# Nanobody edits against the UPF0235 protein ENW63_10890

Target, the bacterial UPF0235 protein ENW63_10890: MDLKQLRRELAEKGHLYLRVKVTASSGRSEIVGNLADGTLKIRLRSAPERGRANAELCELMAEALGVSPKQVEILRGAHAPLKTVLVRS

Starting nanobody, numbered sequentially along the chain: QVQLQESGGGLVQAGGSLRLSCAASGSIPSDSVVGWYRQAPGKQRELVAAILGVDGKFYANSVKGRFTISRDNAANTVYLQMNSLKPEDTAVYYCNVEKVDPGRGGYDYWGQGTQVTVSS

Co-folded model of the target and the binder:
Amino acid sequence: MDLKQLRRELAEKGHLYLRVKVTASSGRSEIVGNLADGTLKIRLRSAPERGRANAELCELMAEALGVSPKQVEILRGAHAPLKTVLVRS
Amino acid sequence: QVQLQESGGGLVQAGGSLRLSCAASGSIPSDSVVGWYRQAPGKQRELVAAILGVDGKFYANSVKGRFTISRDNAANTVYLQMNSLKPEDTAVYYCNVEKVDPGRGGYDYWGQGTQVTVSS
Repeated sequence: MDLKQLRRELAEKGHLYLRVKVTASSGRSEIVGNLADGTLKIRLRSAPERGRANAELCELMAEALGVSPKQVEILRGAHAPLKTVLVRS
Repeated sequence: QVQLQESGGGLVQAGGSLRLSCAASGSIPSDSVVGWYRQAPGKQRELVAAILGVDGKFYANSVKGRFTISRDNAANTVYLQMNSLKPEDTAVYYCNVEKVDPGRGGYDYWGQGTQVTVSS
């Protein structure tokens, strides 16, 4: 995983579609690495209920990519650990 | 490998409706996003709406409640229904197919665009 390259791509393309796999109710909020297929591994502190983990995901992704949380959307998998995320610049 | 052709653009009065079609030459993979983008003169291209599969949808705030994206897998076609059109919607509209892949090794296909002009 190379955050600098992702930020460059985001700036150049104006958007990114990212596949992520979330482990909620973890002791930390971080991008851990990648699965073999390139899916981002993410750990979140929040429980999955009531959209808390999803809100934390958007905040974490926004911080990592230098955008606002409003610029991060979950296209698919809002209620599943495997999600597709749109990030806009 | 996938070729995309937009259609359905034209001139319409404010308040009117148009339906854009994006016909693909083959099956659009289920892990791909079909996006509608628009570019007005002197502005950068912006994402207007996107669909992943049949139910993973995104709309830009400027078009929410007015535009609807949908997909017909049997016809290999994605549609953008545009209602309550405003002069600010005037642009060339493009469809795009992009593979969802953090590695970025997938393909990115663009259509040639269709002009939408909304008169006041």

All structures and binding effects here were predicted from computer models, not measured.

## CDR2 and the target strand from E73 to R76

Trial 1 made G56->P and P102->I in the starting nanobody, the initial template, and the pair was predicted to be deleterious. In CDR3, I102 packed against target G38, which the proline had only brushed. In CDR2, however, L52 lost its backbone hydrogen bond to target R76, and D55 lost its salt bridge to that arginine. A rigid proline at 56 may have distorted the loop.

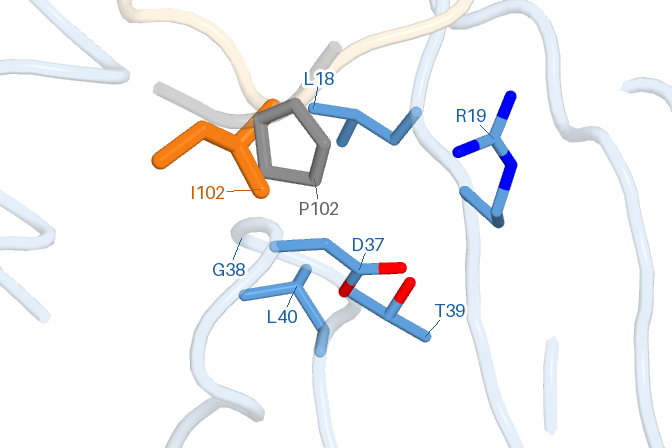
P102->I near target D37, G38 and T39, with the old side chain gray, the new one orange and target residues blue. Here and below, any dashes link polar atoms that lie close in one sampled model; some don't hold up in repeat predictions, and the text doesn't count them.

Trial 2 combined V33->F in CDR1 with L52->Q and underperformed badly in silico. V33 had rested on target Y17, and L52 on target R76 and T84. The variant could not be placed reliably, so crowding by the larger phenylalanine is only a guess.

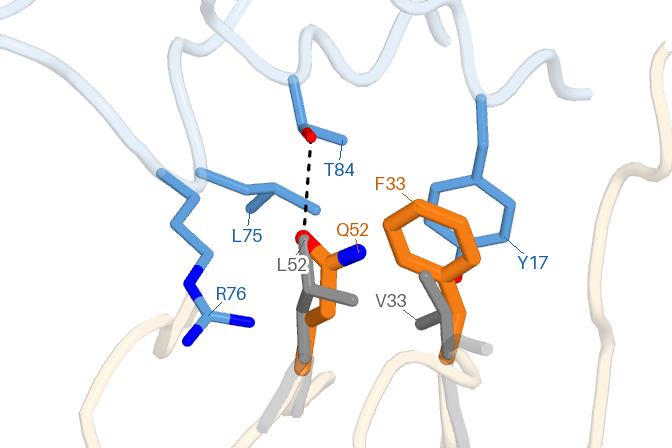
L52->Q and V33->F with target Y17, L75, R76 and T84.

S30->G, G56->R and F58->L, in trial 3, were predicted to be strongly deleterious. The first two positions had made little contact, whereas F58 had lain across target E73, L86 and R88. Losing that ring was a plausible cause, though no dependable binding mode emerged to confirm it.

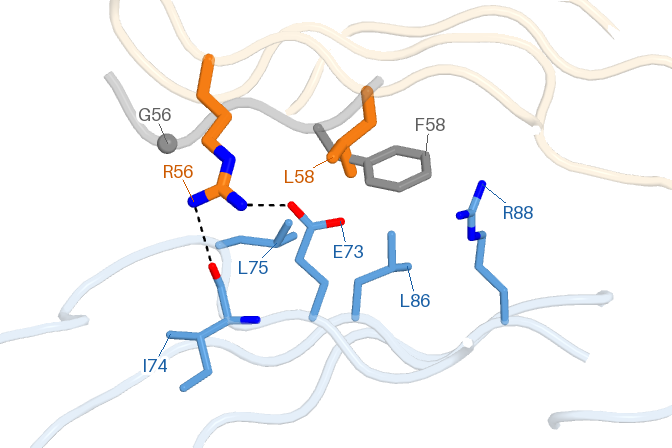
F58->L and G56->R with target E73, L75, L86 and R88.

Trial 4 tested F58->E alone, which also heavily underperformed in silico and left the binding mode uncertain. Glutamate offered less nonpolar surface to target L86 and would have put a negative charge beside target E73. This patch appeared to need the ring.

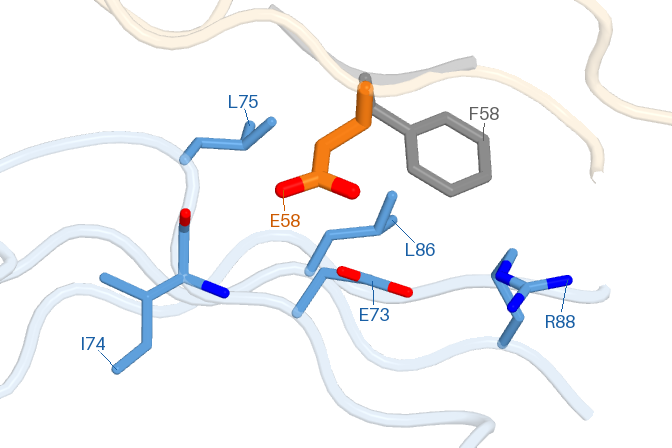
F58->E laid onto the template's pose, beside target E73, L86 and R88.

In trial 5, F58->W with D101->N outperformed the template in silico and replaced it. Tryptophan kept the phenylalanine's packing and added a hydrogen bond to target E73, as its ring NH allows. D101 had only grazed target D37, a like charge, while the neutral N101 formed a backbone-to-backbone hydrogen bond with target Y17. Either edit could have supplied the gain.

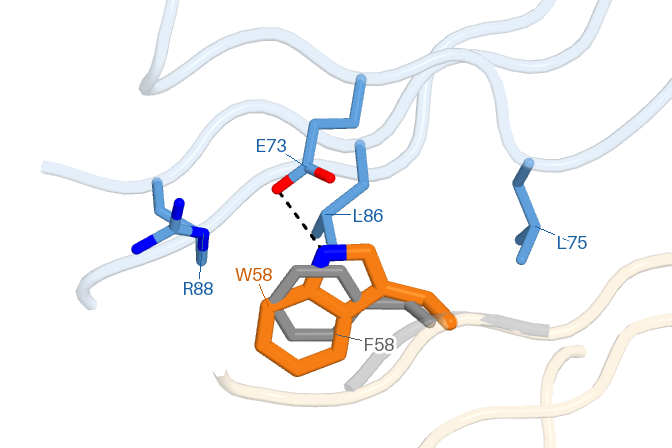
F58->W against target E73, L75, L86 and R88.

The single edit of trial 6, L52->E, was predicted to be beneficial and was carried forward. Like leucine, glutamate packed on target L75, R76 and T84, but it also formed a salt bridge with target R19 and a hydrogen bond to T84. An acid evidently suited a site flanked by arginines.

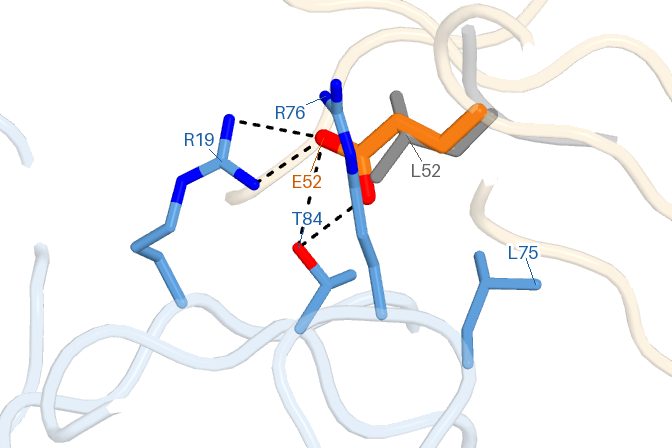
L52->E among target R19, L75, R76 and T84.

## CDR3 along target H15 to R19, with neighboring loops

Trial 7 introduced E98->Q, P102->V and G103->H, which together outperformed the template in silico and were all kept. Position 98 gave up a salt bridge with target K13 but gained hydrogen bonds to the backbone of target H15 and Y17. An amide can donate such bonds as well as accept them, unlike a carboxylate.

Positions 102 and 103, previously almost out of contact, now engaged the target's helix: V102 packed on K13, while H103 packed on L6 and E9 and made a backbone hydrogen bond to Q5. Binder N96 also bonded to target H15, and binder R104 to the backbone of target A36.

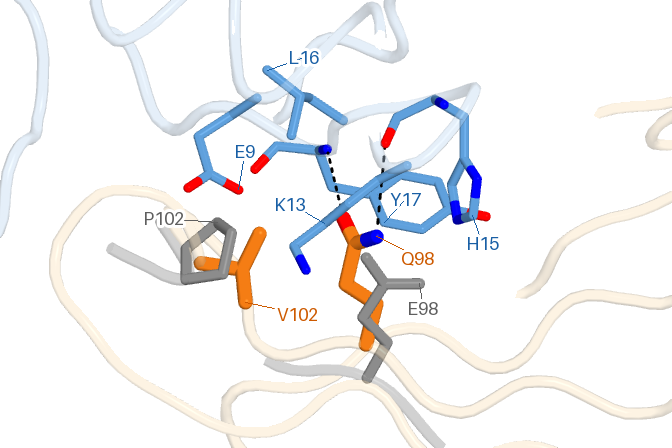
E98->Q and P102->V near target E9, K13, H15 and Y17.

Trial 8 paired A50->Q in CDR2 with V100->I, and the prediction was strongly deleterious. Both original residues had packed on target Y17, with V100 also reaching target R19. Both replacements were larger, so crowding was possible, but without a trustworthy complex this trial could not assign the blame.

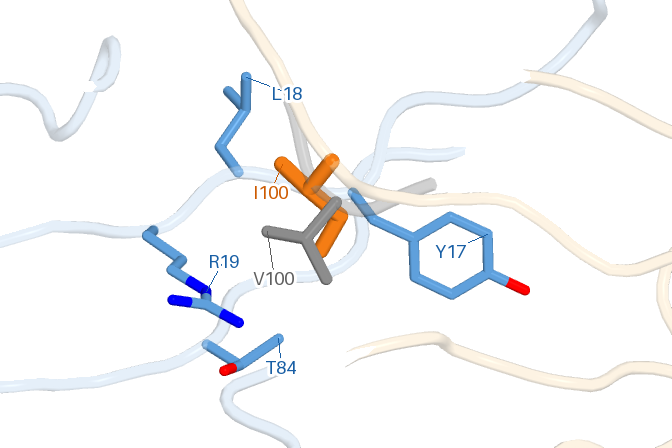
V100->I beside target Y17, L18, R19 and T84.

With E52->I, H103->G and R104->G, trial 9 underperformed by a wide margin in silico. Isoleucine preserved the packing at 52 but lost the salt bridge to target R19 and the hydrogen bond to target T84. The glycines let go of the target's helix and its A36 to G38 stretch, and probably loosened CDR3.

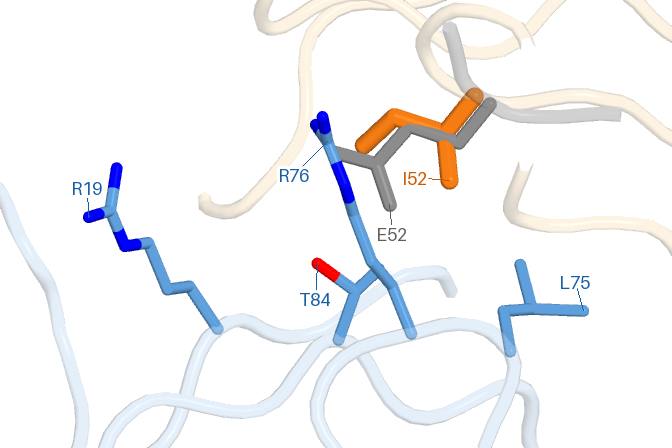
E52->I among target R19, L75, R76 and T84.

Trial 10 tried G35->N in CDR1 with N101->R and R104->I, a set predicted to be deleterious. N35 gained a hydrogen bond to target Y17 and R101 a salt bridge to target E9, but the nanobody shifted. N101's bonds to the backbone of target R19 and D37 disappeared, I104 held no lasting contact, and binder N96 and Q98 each lost a bond to target H15. The new contacts apparently did not make up for these losses.

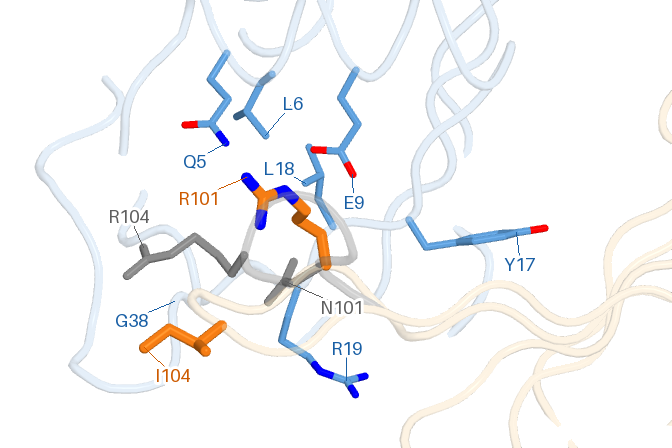
N101->R and R104->I with target L6, E9, Y17, R19 and G38.

Trial 11, E52->I with the reversion Q98->E, sharply underperformed in silico. Position 52 again lost its polar contacts, and binder D55 lost its salt bridge to target R76. E98 recovered the salt bridge to target K13 at the expense of the bonds to the target backbone. Binder D31 picked up target R19, which seemingly was not enough.

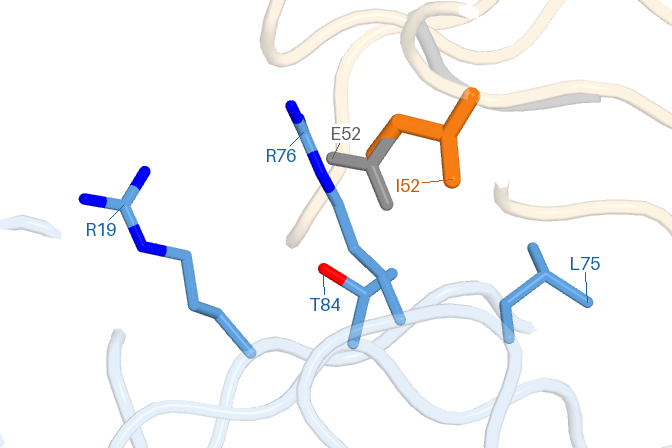
E52->I with target R19, L75, R76 and T84.

## The rim of the interface and the CDR3 contact surface

In trial 12, P29->S and K99->S were predicted to be neutral, and the template stayed. Position 29 in CDR1 had no persistent contact before or after, and position 99 only skimmed target Y17 with either side chain. Both seemed peripheral.

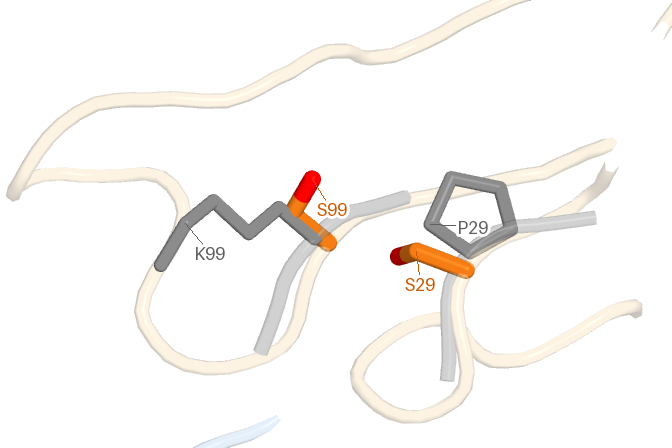
K99->S and P29->S, with no target residue close enough to be drawn.

Trial 13 made two reversions, W58->F and Q98->E, and underperformed in silico. Phenylalanine kept the packing but could not hydrogen-bond to target E73. Glutamate again traded bonds to the target backbone for the salt bridge with target K13, and binder N96 released target H15. This supported W58 and Q98 as a pair without separating them.

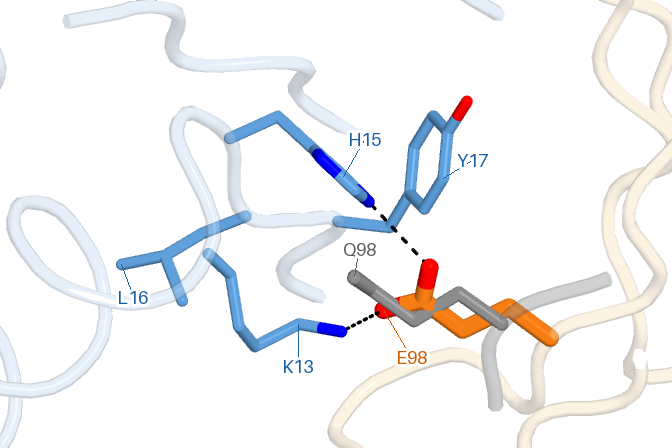
Q98->E near target K13, H15 and Y17.

V100->T, alone in trial 14, was predicted to be strongly deleterious. Threonine has nearly valine's shape and still packed on target Y17 and R19. Yet binder Q98 lost its bonds to the backbone of target H15 and Y17, and binder N96 its bond to H15. A hydroxyl in place of a methyl may have been costly to bury, unsettling the neighboring network.

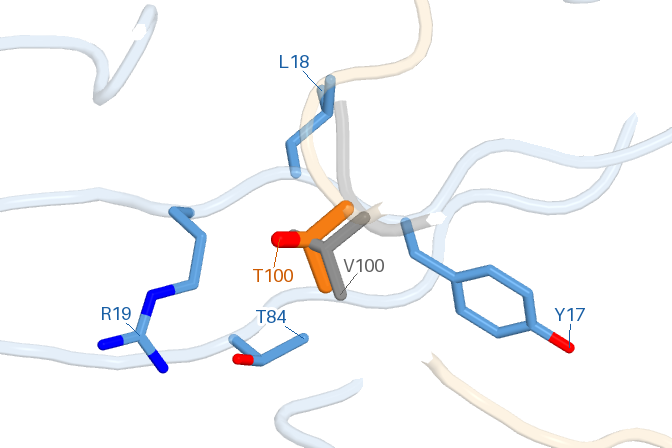
V100->T beside target Y17, L18, R19 and T84.

Trial 15 changed only H103->R and underperformed in silico. Histidine had packed on target L6 and E9, whereas arginine made just glancing contacts and no salt bridge with E9. Binder R104 also lost hold of target A36 and G38, and binder D108 lost a salt bridge to target K13. The compact ring probably fitted the helix better than a long, flexible chain.

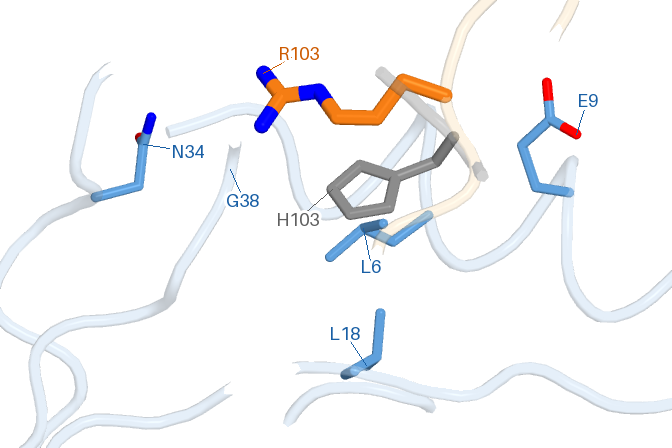
H103->R near target L6, E9, N34 and G38.

Trial 16 brought together P29->S, K57->E and V100->I, which were predicted to be beneficial and became the template. S29 stayed off the target, and position 57 in CDR2 only brushed target L75 with either charge. I100 added target L18 to valine's contacts with Y17 and R19, making extra nonpolar packing a likely contributor, though a charge effect at 57 was not excluded. Since isoleucine was tolerated here, A50->Q became the main suspect in trial 8.

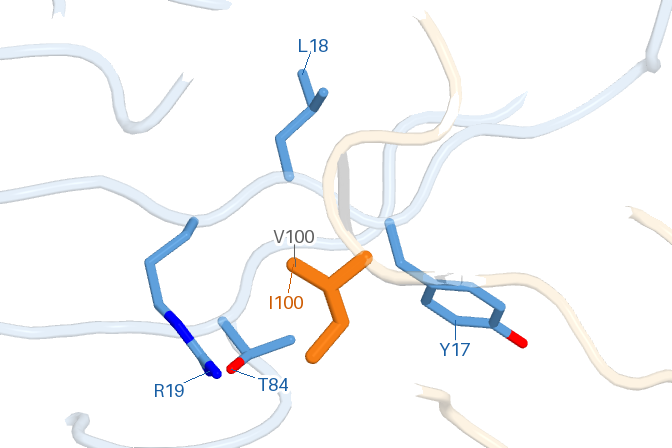
V100->I against target Y17, L18, R19 and T84.

## The whole interface

The best design overall came from trial 16. It far outperformed the starting nanobody in silico, with a confidently modelled interface, and carried P29->S, L52->E, K57->E, F58->W, E98->Q, V100->I, D101->N, P102->V and G103->H.

Final nanobody: QVQLQESGGGLVQAGGSLRLSCAASGSISSDSVVGWYRQAPGKQRELVAAIEGVDGEWYANSVKGRFTISRDNAANTVYLQMNSLKPEDTAVYYCNVQKINVHRGGYDYWGQGTQVTVSS

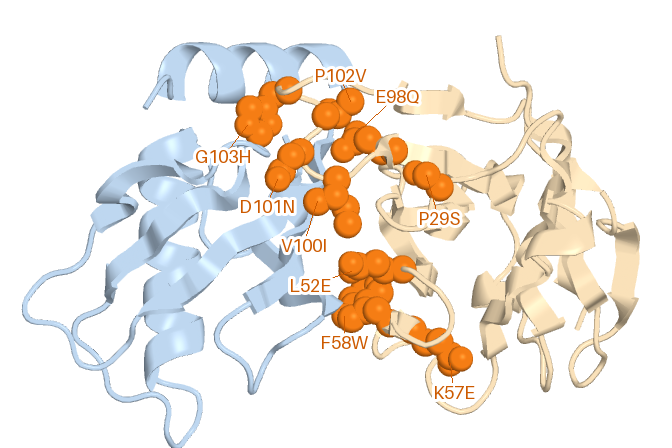
The final complex, with the target pale blue, the nanobody pale orange and side chains that differ from the start as orange spheres.

The predictions favor a CDR3 that follows the target strand from H15 to R19, with amides at binder positions 96, 98 and 101 for hydrogen bonds and a branched, nonpolar residue at 100. Further along the loop, they favor H103 against the target's helix and R104 by target A36 and G38. In CDR2, they favor acids at 52 and 55 facing target R19 and R76, and an aromatic at 58, probably best as tryptophan, by target E73. Single edits gave the clearest evidence for positions 52, 58, 100 and 103.

They argue against glutamate at 58, threonine at 100 and arginine at 103. On the weaker evidence of combined edits, they also disfavor isoleucine at 52, replacing G56 or R104, enlarging the residues at 33, 35 and 50 around target Y17, and trading Q98's bonds to the target backbone for a salt bridge.